# An antibody Fv against a Bacillaceae helix-turn-helix protein

An arginine on a helix, held by acidic and aromatic antibody side chains, was the most distinctive residue of this binding site. It belonged to the target, a helix-turn-helix domain-containing protein from Bacillaceae.

Target sequence: MTKFVFANVDELREFMDKEVITTSEAIEIIGCSRQNLKQLVDHKTLNPIKSTNRDRLFLRKDIEGYKKKR

Starting Fv: VH: EVQLVESGGGLVQPGGSLRLSCAASGLTVSDYNMRWVRQAPGKGLEWVSLINAVGEIFYADSVKGRFIISRHNSKNILYLQMNSLRAEDTAVYFCARAGEGLALSVWGQGTAVTVSA VL: DIQLTQSPSFLSASVGDRVTITCRASQGIEKDLAWYQQKPGRAPKLLIYAASKLQSGVPSRFSGSGSGTVFTLTISSLQPEDFATYYCQQSYSDYTTFGQGTKLEIK

Here is the predicted structure of the unmutated complex.
């Protein structure tokens, strides 16, 4: 269902550019504070696809889906 | 053209109530982090309350329990119900919309509230 | 509960001067800081968002920098219309606070 297949690196780059967003982009979509978004992640209400010490990456569809439920 | 227009300010006695309205055009209030910010005569800006795009509400400690932020989505209006008003609530009240960086990129002209015996 | 302290509180400068205003946060706020200009009797106007990004329609003589706890607004060549009060604001927290303001007077 949510399987992603890329024919080449350019398709992967396009997907990353359009469908994967940073914490800052997620904040702007939801309209919440950075502190609030951290709480949503800590409580497993939102699940990043990758986390580092300095940022989190999210699927755009997950963030927009969260906004629509409200 | 994006506009916010506040109304409902006036003179009120201590302990009284007022409801401020912020009519929006060119934007949908429920899509954004919307804020009330006030400014007492000769003083700086003070954040009062906000409602974010997912409906979460926050208040400054100075107004918590006395003020109620709300919105009417079909009328596209943001409200601030102010109860148990005090002299220190005397200010111009601005409605504002957060945009990029959660910065306040759109402001209304403000509506004046005077709380005096 | 993030306090923002601006310095100086008052600044007097001549047309053409380079001026710098500082905003210090009581804790780290990453780059979640904005700068506003307000003239008497008017609503504030957004100048800079995300610490350093110039708002559309704002003259390029305005610039912002900083991250973490110390931020600056710089006007590279002061113009007569820049007489105003300047405020910083953090949006790192839902309890989004303003600095106390810096009044800029033109000599």
């Amino acid at each position: 269902m949510t399987k992603f297949v890329f024919a080449n690196v350019d398709e992967l780059r396009e997907f990353m550019d359009k469908e994967v967003i940073t914490t800052s982009e997620a904040i702007e979509i939801i309209g919440c504070s950075r502190q609030n978004l951290k709480q949503l992640v800590d409580h497993k209400t939102l699940n990043p696809i990758k986390s580092t010490n300095r940022d989190r990456l999210f699927l755009r569809k997950d963030i927009e889906g969260y906004k629509k439920k409200r | 053209e994006v506009q916010l227009v506040e109304s409902g300010g006036g003179l009120v006695q201590p302990g009284g109530s007022l409801r401020l309205s912020c009519a929006a055009s060119g934007l949908t209030v429920s899509d954004y982090n919307m804020r009330w910010v006030r400014q007492a005569p000769g003083k700086g800006l003070e954040w009062v309350s906000l409602i974010n795009a997912v409906g979460e509400i926050f208040y400054a400690d100075s107004v918590k329990g006395r003020f109620i932020i709300s919105r009417h989505n079909s009328k596209n209006i943001l409200y601030l119900q102010m109860n148990s008003l005090r002299a220190e609530d005397t200010a111009v009240y601005f409605c504002a919309r957060a945009g990029e960086g959660l910065a306040l990129s759109v402001w209304g002209q403000g509506t004046a509230v005077t709380v005096s015996a | 509960d993030i306090q923002l302290t601006q310095s100086p509180s008052f600044l007097s400068a001549s047309v053409g001067d380079r001026v710098t205003i500082t905003c210090r946060a009581s804790q780290g706020i990453e780059k979640d800081l904005a700068w506003y200009q307000q003239k008497p009797g008017r609503a504030p106007k957004l100048l800079i968002y995300a610490a350093s990004k110039l708002q559309s329609g704002v003259p390029s003589r305005f610039s912002g920098s900083g991250s973490g706890t110390v931020f600056t607004l710089t006007i590279s060549s002061l113009q007569p219309e820049d007489f105003a009060t300047y405020y910083c604001q953090q949006s790192y927290s839902d309890y989004t606070t303003f600095g106390q303001g810096t009044k800029l007077e033109i000599k």

All structures were computed, and each effect on binding reflects a calculated interface score rather than a measurement. The prefixes H: and L: mark the heavy and light chains, each numbered sequentially, and target residues have no prefix.

In the starting model, that arginine, R34, formed salt bridges with L:E30 and L:D32, while L:Y92 lay against R34 and Q35. The heavy chain met I27, E28, I30 and the loop residue G31, and reached across to Y66, K67 and R70.

## The CDR3 loops along I27 to Q35

The first mutant, H:G101F, replaced a CDR-H3 glycine whose backbone was hydrogen bonded to E28. Predicted affinity fell sharply, and the complex could not be modelled with confidence. Glycine permits close approach and unusual backbone angles, and a phenyl ring may have compromised either.

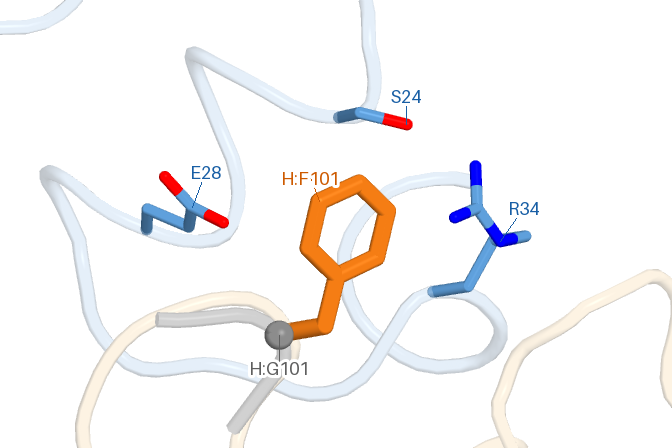
H:G101F is overlaid on the earlier pose near S24, E28 and R34, with the old side chain gray, the new one orange and target residues blue. Only one of the repeated predictions is pictured each time, with dashes for its possible hydrogen bonds; the text counts only contacts that most of the models share.

In CDR-L3, L:S93L exchanged a serine that only grazed S33 and Q35. The mutant was far inferior by the score and had no dependable placement. Leucine may have been too large or too hydrophobic for these polar neighbours.

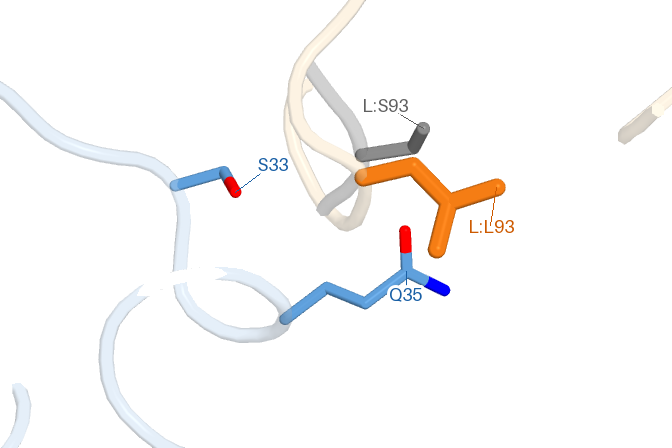
L:S93L is superimposed on the earlier pose beside S33 and Q35.

L:S93I put isoleucine in place of the same lightly touching serine. It came out far behind in the prediction, with its binding mode uncertain. Moving the branch closer to the backbone made no rescue, suggesting that the problem went beyond leucine's particular shape.

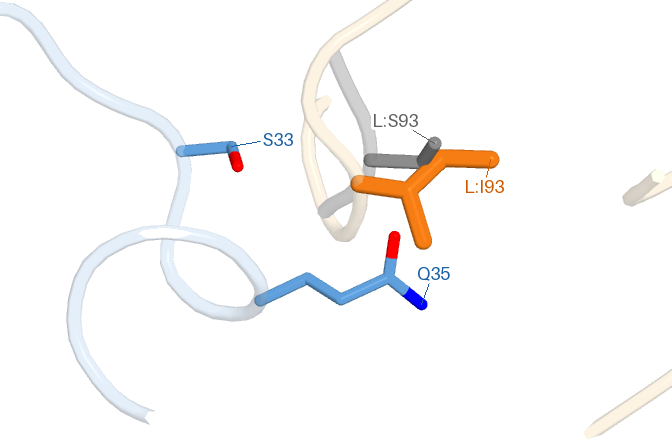
L:S93I is set on the earlier pose with S33 and Q35.

H:L102F changed the CDR-H3 leucine that rested against I27 and G31. The modelled interaction got much weaker, and no reliable arrangement emerged. Phenylalanine preserved hydrophobicity, so the fit probably depended on shape as well.

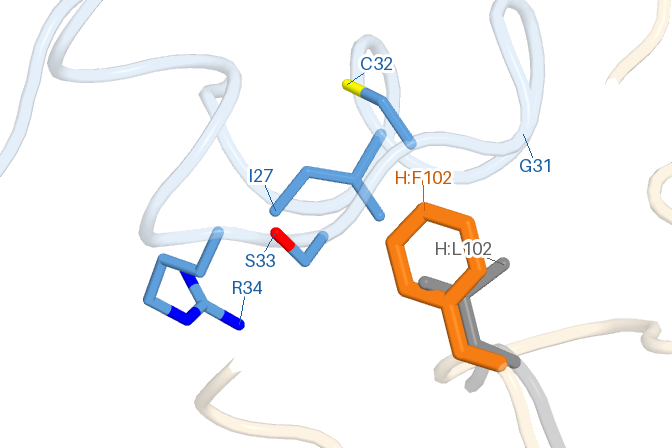
H:L102F is overlaid on the earlier pose near I27, G31 and R34.

H:G101R/L:D94T altered both the glycine bonded to E28 and an aspartate hydrogen bonded to S33. The pair was expected to reduce affinity greatly, and its contacts could not be trusted. Arginine could in principle have paired with E28, but crowding, loss of the aspartate's bond or both may have outweighed that attraction.

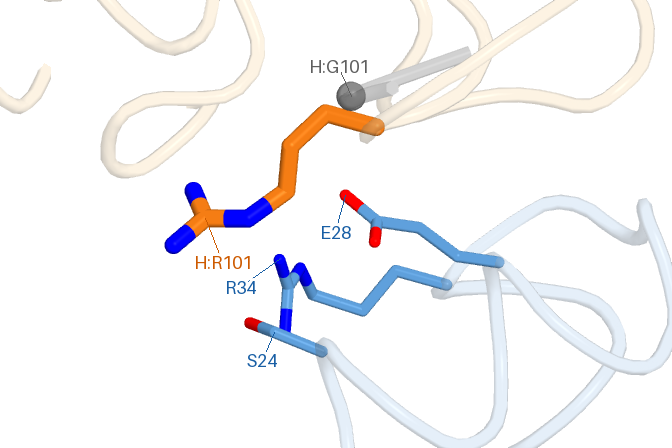
H:G101R is placed on the earlier pose near S24, E28 and R34.

H:L102T brought a smaller, polar residue to the leucine's place against I27 and G31. Predicted affinity fell steeply, and the docking was doubtful. Threonine probably lacked the reach and nonpolar surface to cover this patch.

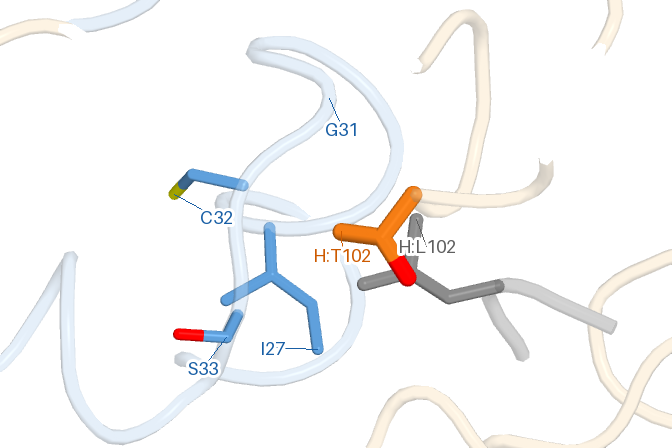
H:L102T is shown with I27, G31, C32 and S33.

H:L102Y offered the same patch a ring bearing a hydroxyl. This mutant was far inferior by the score and lacked a credible pose. Together, the substitutions here suggested a space fitted to a medium-sized aliphatic side chain.

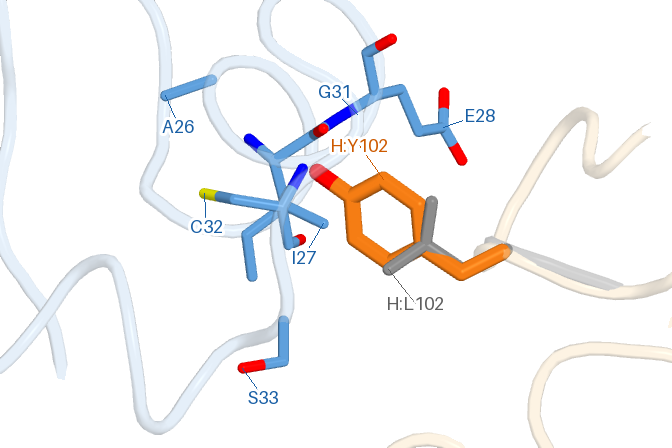
H:L102Y is superimposed on the earlier pose near I27, E28 and G31.

H:E100R reversed the charge of a CDR-H3 residue that made only marginal contact with E28. It came out ahead in the prediction and became the running best. The arginine still only brushed E28, but elsewhere H:N52 now packed against G31 and L:D94 gained a hydrogen bond to N36. Relief of repulsion between the glutamates may have let the interface settle, although no salt bridge to E28 appeared.

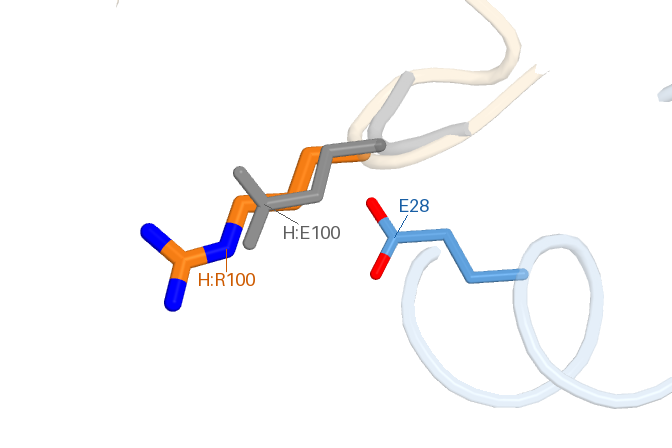
H:E100R is shown beside E28.

With H:R100 retained, L:S91G/L:Y92D replaced a serine at the fringe of S33 and R34 along with the adjacent tyrosine. That tyrosine lay against R34 and Q35, shared a backbone hydrogen bond with Q35 and, in the running best, also hydrogen bonded to K38. The modelled interaction got much weaker, leaving no trustworthy geometry. Lost ring packing and a more flexible loop were both plausible causes, and the pair could not distinguish them.

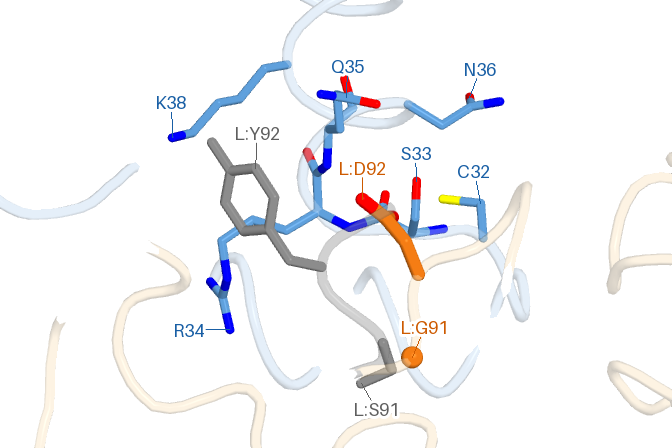
L:S91G/L:Y92D is overlaid on the earlier pose near S33, R34, Q35 and K38.

H:G101K attached a long, flexible cation to the backbone that bonded E28. It was expected to reduce affinity severely, and the model gave no firm binding mode. A complementary charge apparently could not make up for losing glycine's compactness or conformational freedom.

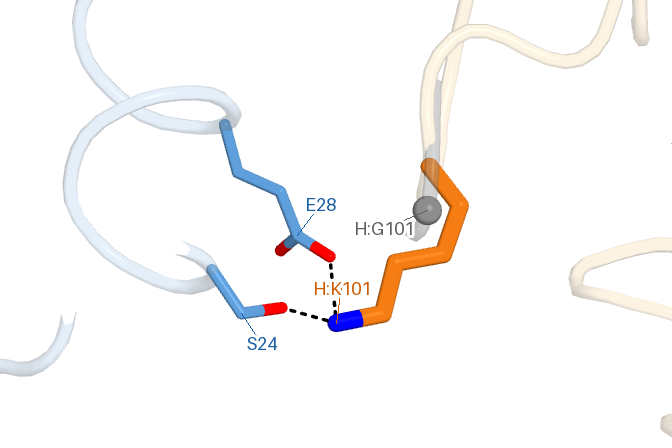
H:G101K is shown with S24 and E28.

H:R100Y exchanged the arginine at the edge of E28 for a neutral aromatic residue. The mutant came out far behind in the prediction and could not be placed reliably. Since tyrosine also lacked a negative charge, avoiding repulsion seemed insufficient: arginine's positive charge or flexibility may have mattered too.

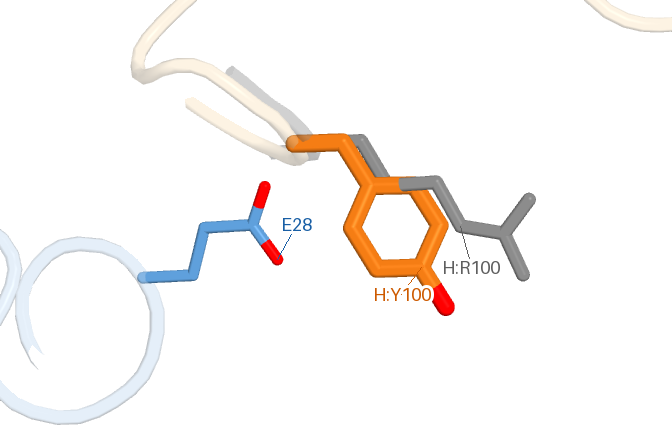
H:R100Y is set on the earlier pose beside E28.

L:Y92H put a smaller ring where tyrosine met R34, Q35 and K38. Predicted affinity fell a long way, and the resulting contacts were uncertain. Histidine probably offered too little packing surface and too short a reach toward K38.

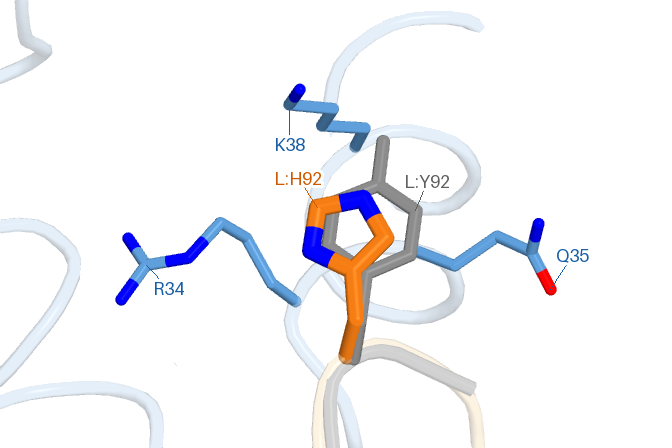
L:Y92H is superimposed on the earlier pose near R34, Q35 and K38.

H:G101H placed a polar ring on the glycine bonded to E28. It was far inferior by the score, with no convincing orientation on the target. Hydrophobic, cationic and polar replacements had now fared alike, pointing to a need for glycine itself.

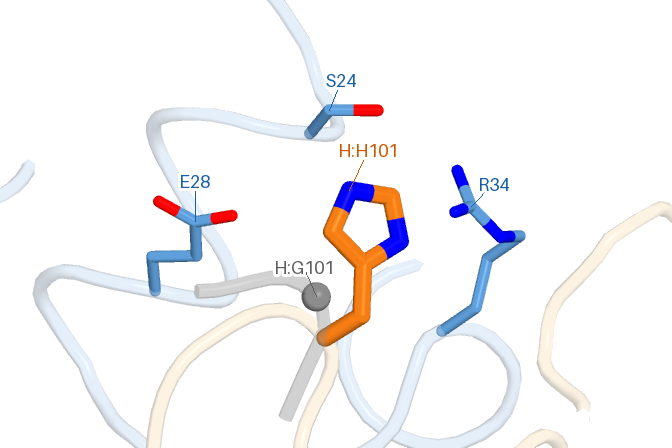
H:G101H is shown with S24, E28 and R34.

## CDR-H2 between I30, N36 and the C-terminus

H:V54I/H:E56Q changed a valine nestled against I30, Y66, K67 and R70, and a glutamate hydrogen bonded to N36. The modelled interaction got stronger, and this mutant became the running best. Isoleucine touched the same residues, and glutamine kept the bond to N36. An extra methylene may have filled the space better, or a neutral amide may have been easier to bury than a carboxylate, but neither substitution was tested alone.

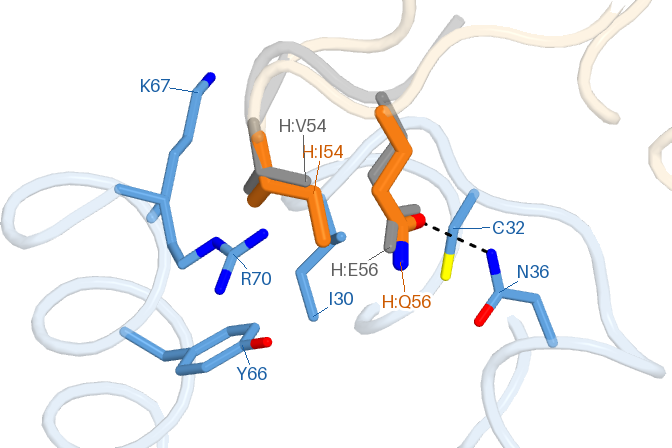
H:V54I/H:E56Q is shown with I30, N36, Y66, K67 and R70.

## CDR-L3 beside R34 and Q35

On this background, L:S93R lengthened the serine that skimmed S33 and Q35. Predicted affinity fell heavily, and the pose was unreliable. Arginine was polar yet fared like leucine and isoleucine, making size the likelier shared problem.

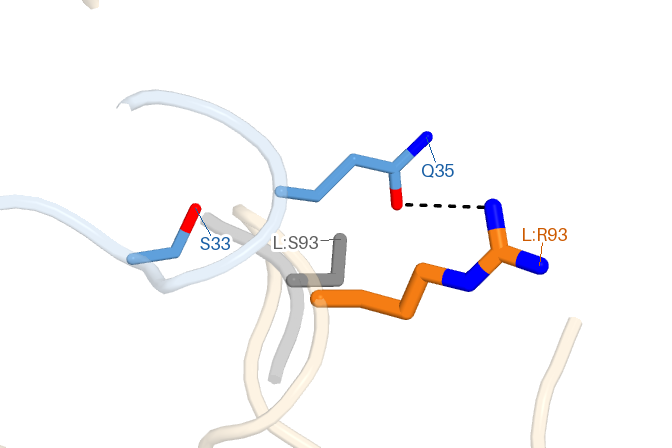
L:S93R is overlaid on the earlier pose with S33 and Q35.

L:Y92E substituted an acid for the tyrosine contacting R34, Q35 and K38. It came out far behind in the prediction, without a well-defined complex. Although R34 and K38 were cationic, a carboxylate apparently could not replace the broad ring, and it may also have been repelled by L:E30 and L:D32.

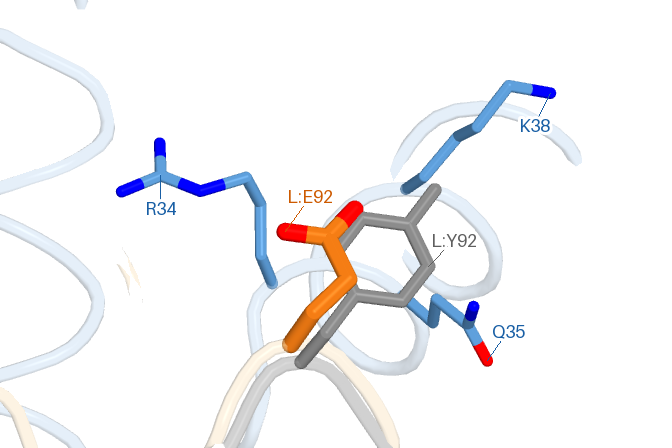
L:Y92E is placed on the earlier pose near R34, Q35 and K38.

## CDR-H2 against the I30 and G31 backbone

H:A53G removed the methyl group from an alanine whose backbone was hydrogen bonded to that of I30. The substitution was expected to enhance affinity and was kept in the running best. The backbone bond shifted to G31, and H:N52 gained packing against C32. Glycine probably allowed CDR-H2 to sit more closely against the target's turn.

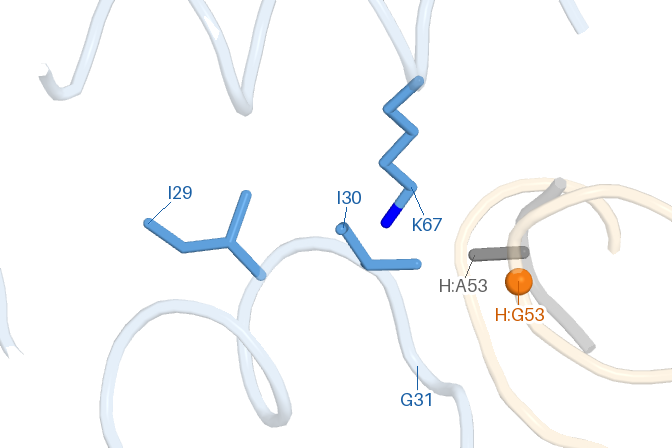
H:A53G is shown with I29, I30, G31 and K67.

## The complete interface

The best design overall combined H:A53G/H:V54I/H:E56Q/H:E100R with the original light chain. It was far superior to the start by the score, although its predicted interface was only moderately confident.

Final Fv: VH: EVQLVESGGGLVQPGGSLRLSCAASGLTVSDYNMRWVRQAPGKGLEWVSLINGIGQIFYADSVKGRFIISRHNSKNILYLQMNSLRAEDTAVYFCARAGRGLALSVWGQGTAVTVSA VL: DIQLTQSPSFLSASVGDRVTITCRASQGIEKDLAWYQQKPGRAPKLLIYAASKLQSGVPSRFSGSGSGTVFTLTISSLQPEDFATYYCQQSYSDYTTFGQGTKLEIK

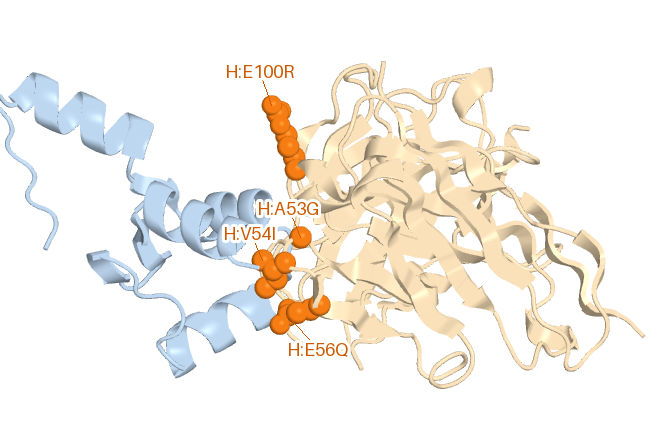
The final complex is shown with the target pale blue, the binder pale orange and the side chains that differ from the start as orange spheres.

Around R34, the predictions favored tyrosine at L:92, packed against R34 and Q35, with a small serine beside it at L:93. The acids L:E30 and L:D32 supplied salt bridges to R34, with L:E30 also reaching K38, while L:D94 hydrogen bonded to S33 and N36. The bonds from H:N33 to G31 and from H:D31 to K67 also persisted. Of these supporting residues, only L:D94 was varied, and never alone.

Along I27 to C32, the predictions favored close backbone approach through glycines at H:53 and H:101, leucine at H:102 to cover I27, G31 and C32, and arginine at H:100 near E28. They also favored, as a pair, isoleucine at H:54 against I30, Y66 and R70 and glutamine at H:56 bonded to N36.

The predictions argued against bulk at H:101 or L:93, aromatic rings or threonine at H:102, glutamate or tyrosine at H:100, and acids or histidine at L:92. Above all, they favored side chains that fitted the available space, since adding an opposite charge at H:101 or L:92 did not compensate for a change of shape.